User: The target is an archaeal type II toxin-antitoxin system toxin of the RelE/ParE family, and the binder is an antibody Fv.

Target sequence: MYKVVFTAKARKQLVELPRPVAKRIVEKVEELAMDPFSQDIKKLAGMAFYRLRVGDYRIIFDMKNDELLVLIIKVGHRKEIYK

Starting design: VH: EVQLVESGGGLVQPGGSLRLSCAASGFEISDYHINWVRQAPGKGLEWVGEIVNKLFLSTTHYAESVKGRFTISRDDSKNSLYLQMNSLKTEDTAVYYCAREPAWSSGVKTPDSNKFPWGQGTTVTVSS VL: DIVMTQTPLSLSVTPGQPASISCKSSQSFDSDNGKSALNWVLQKPGQSPQRLIYEASNRDSGVPDRFSGSGSGTDFTLKISRVEAEDVGVYYCMQDYRRLTFGQGTKLEIK

Predicted complex (target, then binder):
């Protein structure tokens, strides 16, 4: 099971989302930490990061397997997140 | 048992200051979003502000009517929330409640984590 | 700002009769998980507010089944199938979609 850490950017982004969306994202991140490879993840081309899909929202994260760490880098709507 | 208890209300002149307290028991106050809500005499409920949980950096947000005059803070060692009210106006006269939102994370495991408890309120009167 | 409008603002009901309160909002409280961030709160005379309904239709523990909530999007309803004397007070809709906002309240009285 991985330990989850949110960056300050990701935490600020979550606070600004509608409460039901933010709650659902936190739940999915907790599931991700328990079994990352059973989740709807994709490695981003040309980058060291992954994305987790939650409805219309995307969670950009890094996995540090040597530390058993999932680092949540940013969160946002699919139309805005890759900018 | 989950409880919230407000205190520190009283009579104050316009332009004065007052600090309200909200003492929490039965849960860790830093694990939840906590709100201040007020009710002027004979009026409805009005949101005043919030402090979000520690996971989300304990940021604070305020209703426009109090922004710049009121400050919310939390002391985790005392399991307590505070509302510092400055530059008080007569329209700030109200009963002030603290209220706890349900937990955001399934990792906060208590029988009461989905409840929305309110305190009993503390009365602030701003009058000449 | 989110605006929430309750109707009626005052309701006088004979015991045993039904009551219905509407809450309309300036924006939707639905999420893409099928739940609505709309709550109903009761403040009995001389008491603190207490939540009755969350997510539009779920009763809190200890709330009698004569209370039911419904609705989605911008239109929500609280119904009491048979009003009892203990139901007197002011009913508020409260959104927790983004911060908290309350409707104006509906005062329920017994005729």

How does this design sit on the target?

Advisor: The structures and outcomes here all come from computation, with nothing measured experimentally. Numbering runs sequentially along each chain, and binder residues are marked heavy or light.

The Fv sits on a mostly helical surface. Heavy Glu50 and Glu101 form salt bridges with target Arg19, while light Tyr97 lies against the flanking prolines. In CDR-H2, heavy Phe56 covers target Arg11, Leu14 and Val15. In CDR-H3, heavy Trp104 meets target Arg19 and Ala22, and heavy Ser105 and Ser106 hydrogen-bond to target Glu30. Light Arg98 and Arg99 pair with target Glu16, and light Asp32 with target Arg24.

Each candidate is compared with the parent, meaning the best design so far.

User: Does light A37D make this a weaker binder?

Advisor: Yes, it is predicted to be far weaker. Light Ala37 rests against target Pro20, and with aspartate there is no reliable pose for the complex. A charge is probably costly beside that nonpolar ring.

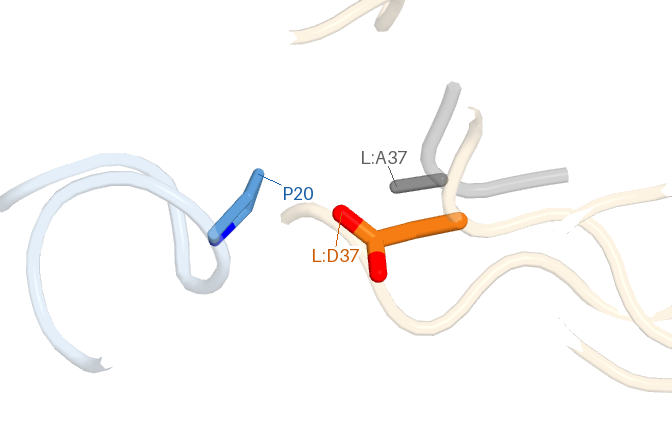
Light A37D beside target Pro20, with the old side chain gray, the new one orange and the target blue. Only one of the repeated predictions is pictured each time, with dashes for its possible hydrogen bonds; a bond that most other predictions lack is treated as absent in the text.

User: Is light Y97L worth pursuing?

Advisor: No, predicted binding is much worse. Light Tyr97 lies against target Pro18 and Pro20, and its backbone hydrogen-bonds to that of target Arg19. The leucine candidate cannot be placed with confidence. Leucine could make the same backbone bond, so the loss likely comes from removing the broad aromatic ring.

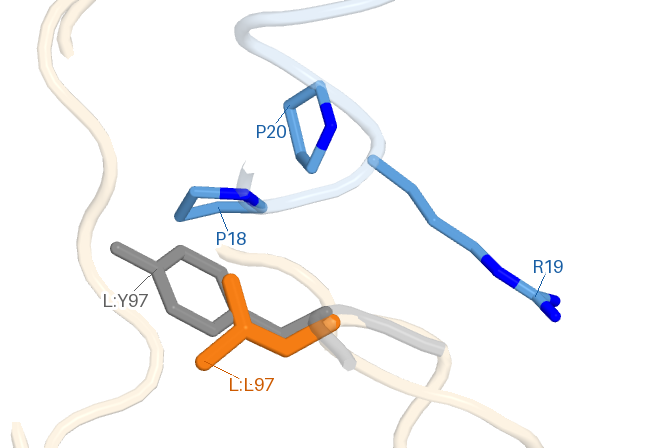
Light Y97L with target Pro18, Arg19 and Pro20.

User: Would heavy P102D strengthen the grip?

Advisor: No, modelled binding stays roughly where it is, and the parent stands. Heavy Pro102 has no consistent target contact, and aspartate only grazes target Lys23, apparently too lightly for the opposite charges to help.

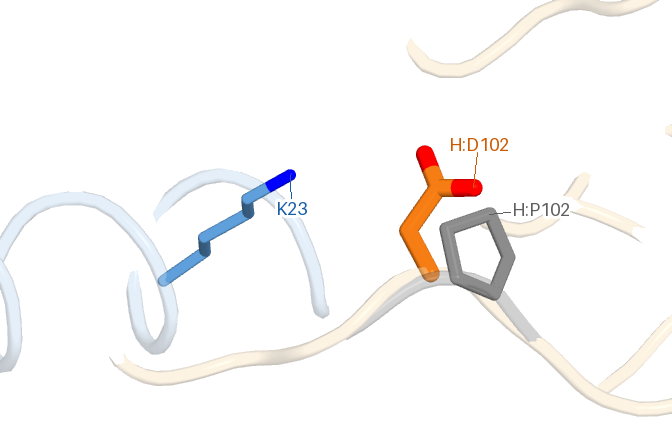
Heavy P102D near target Lys23.

User: Would you keep heavy F56E or drop it?

Advisor: Drop it; predicted binding suffers. Heavy Phe56 covers target Arg11, Leu14 and Val15, whereas glutamate leaves the pose uncertain. Despite the nearby arginine, a carboxylate is probably a poor partner for the two hydrophobic side chains.

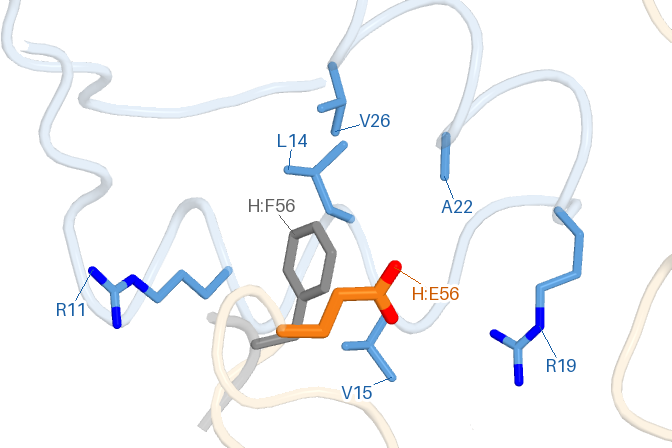
Heavy F56E laid onto the parent's pose, with target Arg11, Leu14, Val15, Arg19, Ala22 and Val26.

User: Where does heavy W104I land relative to the parent?

Advisor: Far above it in predicted binding, so it becomes the new parent. Tryptophan contacts target Arg19 and Ala22, while isoleucine contacts target Ala22 and Lys23.

The surroundings shift too. Heavy His33 now meets target Arg19, heavy Leu55 reaches target Val26, and heavy Phe56 reaches target Ala22. Heavy Val52 leaves target Val15, and heavy Leu55 and Phe56 lose their contacts with target Arg11. The smaller side chain may let the heavy loops settle more snugly against the helix.

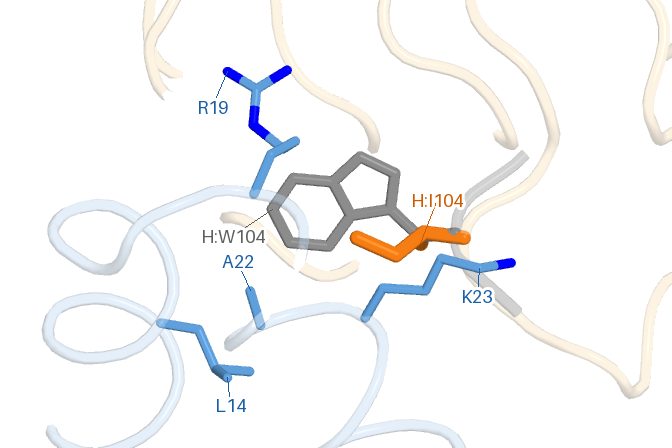
Heavy W104I with target Leu14, Arg19, Ala22 and Lys23.

User: Does adding heavy S106I weaken binding?

Advisor: No, it is predicted to be much stronger, and the mutation joins heavy W104I in the parent. Serine hydrogen-bonds to target Glu30 through both side chain and backbone. Isoleucine instead nestles against target Phe6, Val26, Val29 and Glu30. Burying this largely hydrophobic patch plausibly outweighs polar bonds that water can also supply. In addition, the backbones of heavy Lys54 and Leu55 bond to target Arg11, and heavy Leu55 picks up target Leu14.

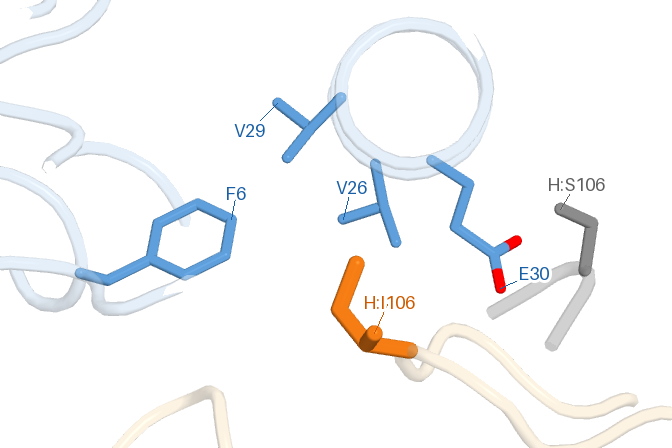
Heavy S106I, with the old binder laid onto the new pose, among target Phe6, Val26, Val29 and Glu30.

User: Is there reason to pursue heavy E28T?

Advisor: Not for binding, which is computed to be about the same. Neither glutamate nor threonine holds a contact with the target from this CDR-H1 position, so the parent stays.

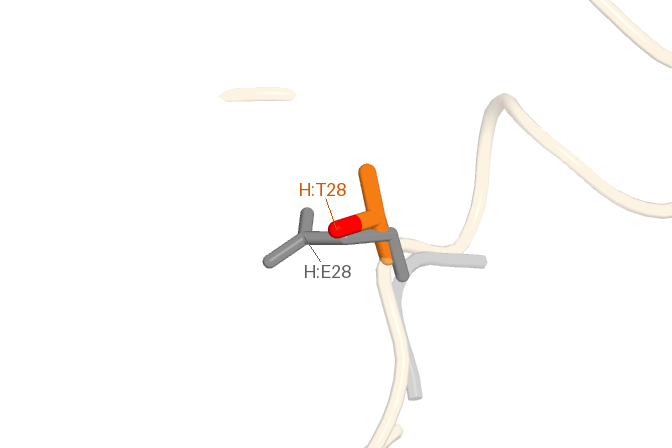
Heavy E28T, with no target residue near enough to draw.

User: Would heavy G107R tighten the hold on the target?

Advisor: No, it is predicted to loosen it. The backbone of heavy Gly107 hydrogen-bonds to target Glu30, whereas arginine just leans on that residue. Heavy Ser105 and Ile106 gain bonds to target Glu30, but heavy Ile106 loses target Phe6 and Val26 while picking up Glu27. A side chain here seems to pull the neighboring isoleucine off its patch.

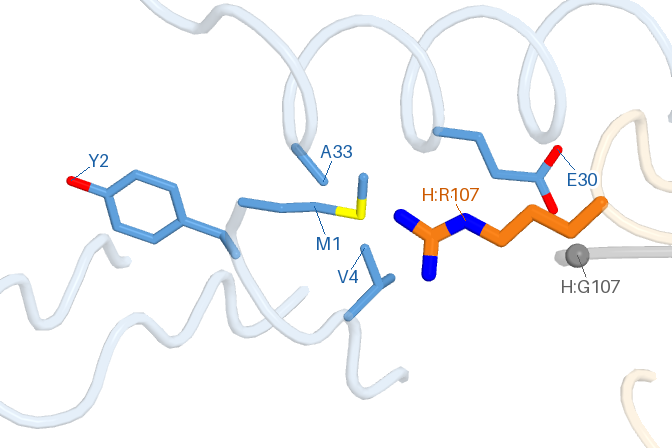
Heavy G107R with target Met1, Tyr2, Val4, Glu30 and Ala33.

User: Should heavy G107V be kept or dropped?

Advisor: Dropped; modelled binding is worse. Valine also trades the backbone bond to target Glu30 for side-chain contact, and heavy Ile106 again loses target Phe6 and gains Glu27. Since a long charged residue and a short nonpolar one both fall behind, the loop probably depends on glycine's small size or backbone freedom.

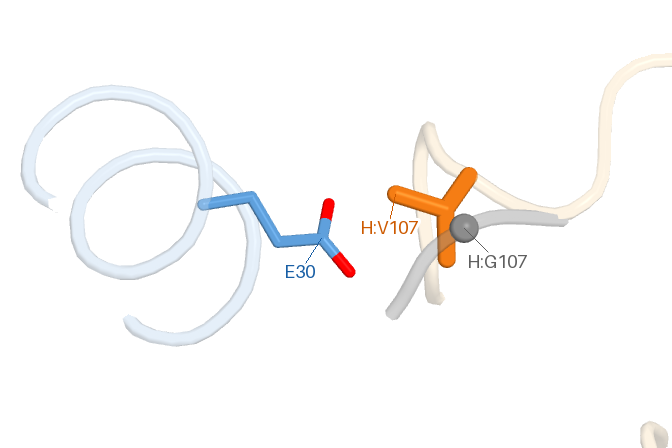
Heavy G107V beside target Glu30.

User: How does heavy F56M compare with the parent?

Advisor: It is on par in the predictions and is not carried forward. Methionine keeps phenylalanine's contacts with target Leu14 and Val15 but loses Ala22, and heavy Leu55 leaves target Val26. A flexible hydrophobic chain appears able to stand in for the ring, as glutamate cannot.

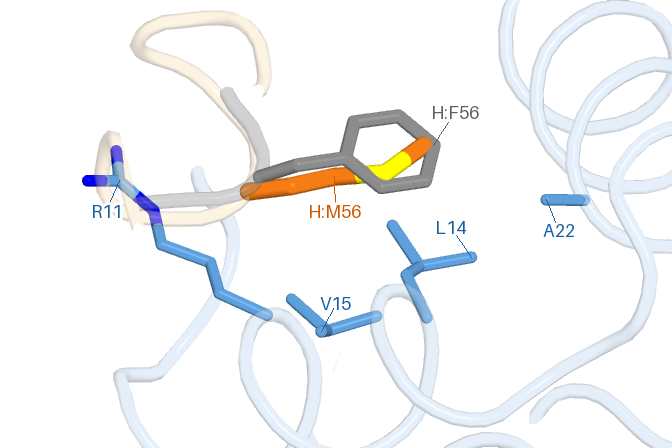
Heavy F56M with target Arg11, Leu14, Val15 and Ala22.

User: Can you tell me whether heavy P111E gives a weaker binder?

Advisor: Not weaker, just equivalent as modelled, so the parent remains. Although the position belongs to CDR-H3, neither proline nor glutamate engages the target consistently.

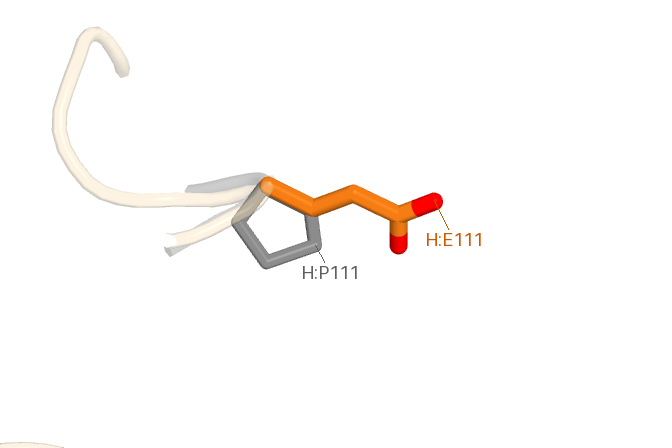
Heavy P111E, with no target residue within drawing range.

User: Is the light D32L candidate worth following up?

Advisor: Not for predicted binding, which is essentially unchanged, so aspartate stays. Light Asp32 forms a salt bridge with target Arg24 and bonds to the backbone of target Asp56, but sits near that residue's negative charge. Leucine instead lies against target Val21, Arg24 and Tyr57, while light Asn33 loses target Arg24. New packing and relief of repulsion may roughly repay the lost polar bonds.

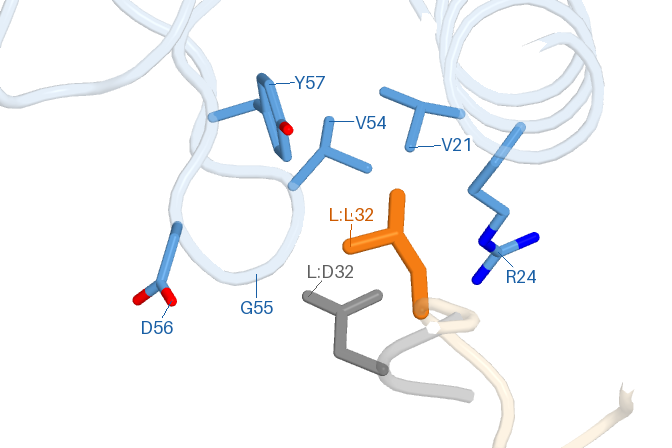
Light D32L with target Val21, Arg24, Val54, Gly55, Asp56 and Tyr57.

User: Would light N33Y give a firmer grip?

Advisor: No, computed binding holds about level, and the parent stands. Light Asn33 touches target Arg24. Tyrosine keeps that contact and reaches target Val54, also hydrogen-bonding to its backbone. However, light Asp32 loses its salt bridge to target Arg24, which may cancel the gain.

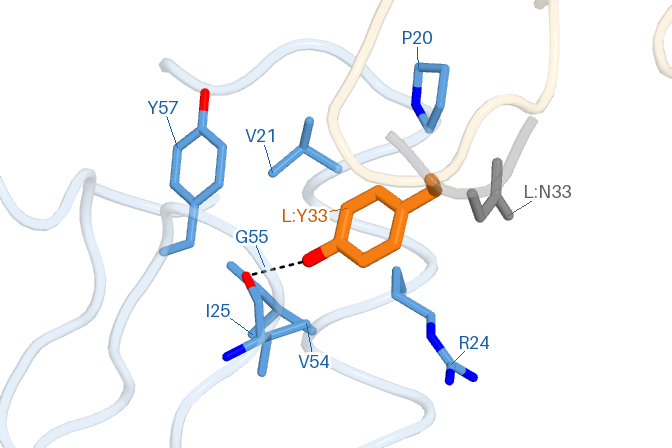
Light N33Y with target Pro20, Val21, Arg24, Ile25, Val54, Gly55 and Tyr57.

User: Would you keep or drop light A37V?

Advisor: Either would do; predicted binding hardly shifts, and the parent retains alanine. Both residues rest on target Pro20. Light Arg98 gains contact with target Pro18, while the heavy backbone bonds to target Arg11 and the light Asp32 salt bridge disappear. Tolerance of valine suggests that aspartate's problem here is charge more than size.

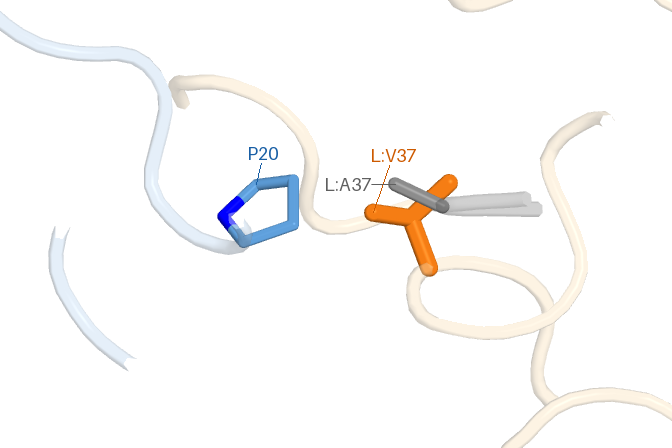
Light A37V beside target Pro20.

User: Where does heavy H33W rank against the parent?

Advisor: Below it in predicted binding. Histidine and tryptophan both lie against target Arg19. With the larger ring, heavy Leu55 loses target Leu14 and heavy Ile106 loses target Val29, although heavy Phe56 gains target Val26. The extra bulk may disturb hydrophobic packing elsewhere.

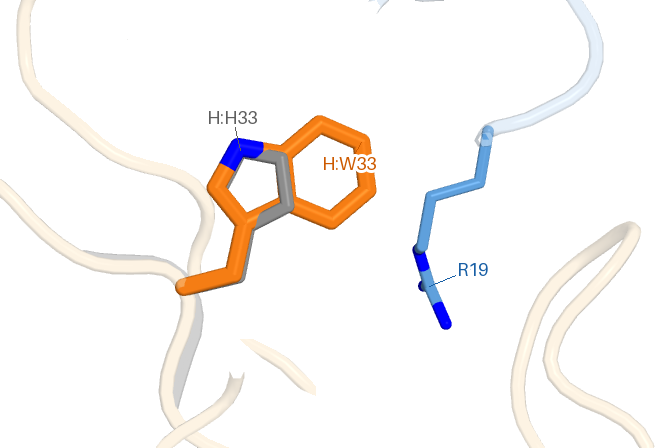
Heavy H33W beside target Arg19.

User: Is the binder any weaker with light S31T?

Advisor: No, it is expected to bind about equally, and the parent is unchanged. Serine just brushes target Pro20, while threonine, with its extra methyl group, makes fuller contact. Light Asp32 gains packing with target Asp56 and Tyr57, and light Asn33 bonds to target Arg24. The contacts don't explain why these additions bring no advantage.

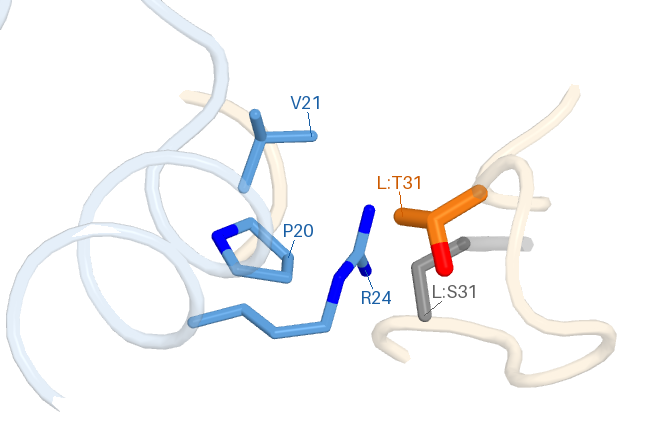
Light S31T with target Pro20, Val21 and Arg24.

User: Does heavy F56W merit pursuing?

Advisor: No, it is predicted to bind worse. Tryptophan keeps phenylalanine's contacts with target Leu14, Val15 and Ala22, adds Val26, and hydrogen-bonds to the backbone of target Leu14. Yet heavy Leu55 loses target Val26. Methionine causes that same loss without a penalty, so the contacts alone don't account for the result. The larger ring may simply fit with more strain.

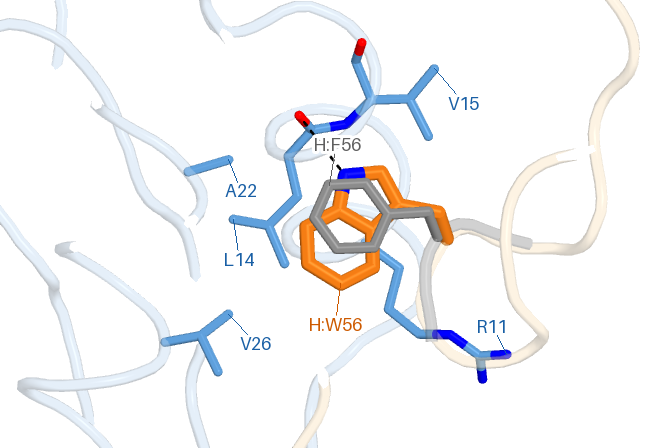
Heavy F56W with target Arg11, Leu14, Val15, Ala22 and Val26.

User: Would heavy V52L strengthen binding?

Advisor: Yes, predicted binding improves, and this candidate becomes the parent. Heavy Val52 only skims target Arg19, whereas leucine reaches target Val15. Heavy Thr59 also meets target Val15, and heavy Phe56 gains target Val26. One extra carbon seems to fill out the hydrophobic face of CDR-H2.

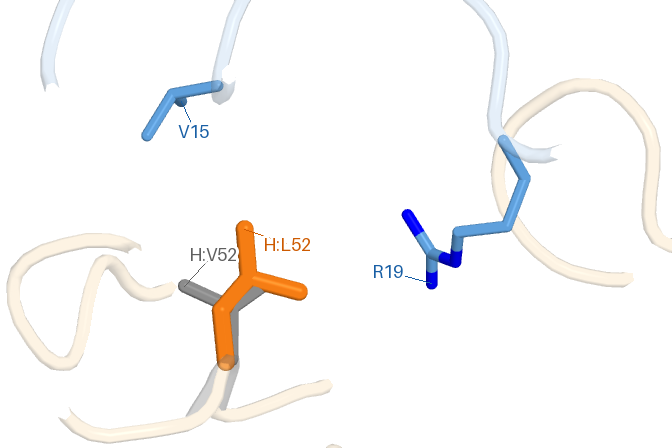
Heavy V52L with target Val15 and Arg19.

User: Which design ranks best overall?

Advisor: The one carrying heavy V52L/W104I/S106I, with the light chain unchanged. Its predicted binding is far better than the starting design's, and its interface is modelled with confidence.

Final design: VH: EVQLVESGGGLVQPGGSLRLSCAASGFEISDYHINWVRQAPGKGLEWVGEILNKLFLSTTHYAESVKGRFTISRDDSKNSLYLQMNSLKTEDTAVYYCAREPAISIGVKTPDSNKFPWGQGTTVTVSS VL: DIVMTQTPLSLSVTPGQPASISCKSSQSFDSDNGKSALNWVLQKPGQSPQRLIYEASNRDSGVPDRFSGSGSGTDFTLKISRVEAEDVGVYYCMQDYRRLTFGQGTKLEIK

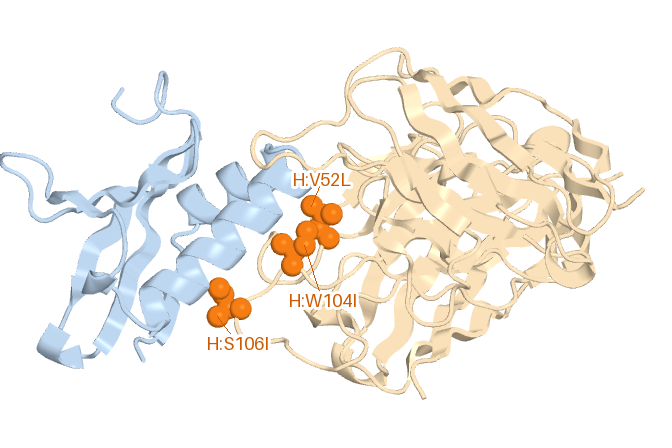
The whole final complex, with the target pale blue, the binder pale orange and the side chains of heavy V52L/W104I/S106I as orange spheres.

User: What does this target want from a binder?

Advisor: The predictions favor medium-sized hydrophobic side chains over its nonpolar surface. Heavy Ile104 lies along target Arg19, Lys23 and Val26, and heavy Ile106 covers target Phe6, Val26 and Val29. Heavy Leu52, Leu55 and Phe56 together cover target Leu14, Val15, Ala22 and Val26, with methionine an acceptable substitute at heavy 56.

They also favor glycine at heavy 107, bonding to target Glu30, and tyrosine at light 97 with a small nonpolar residue at light 37 around target Pro20. Heavy Glu50 and Glu101 pair with target Arg19 in both the starting and final models, though no candidate tests them.

The changes to avoid are negative charge at light 37 or heavy 56, tryptophan at heavy 33, 56 or 104, leucine at light 97, and added bulk at heavy 107. The mutations tried at light 31 to 33 and heavy 28, 102 and 111 leave predicted binding about level, even when they add contacts.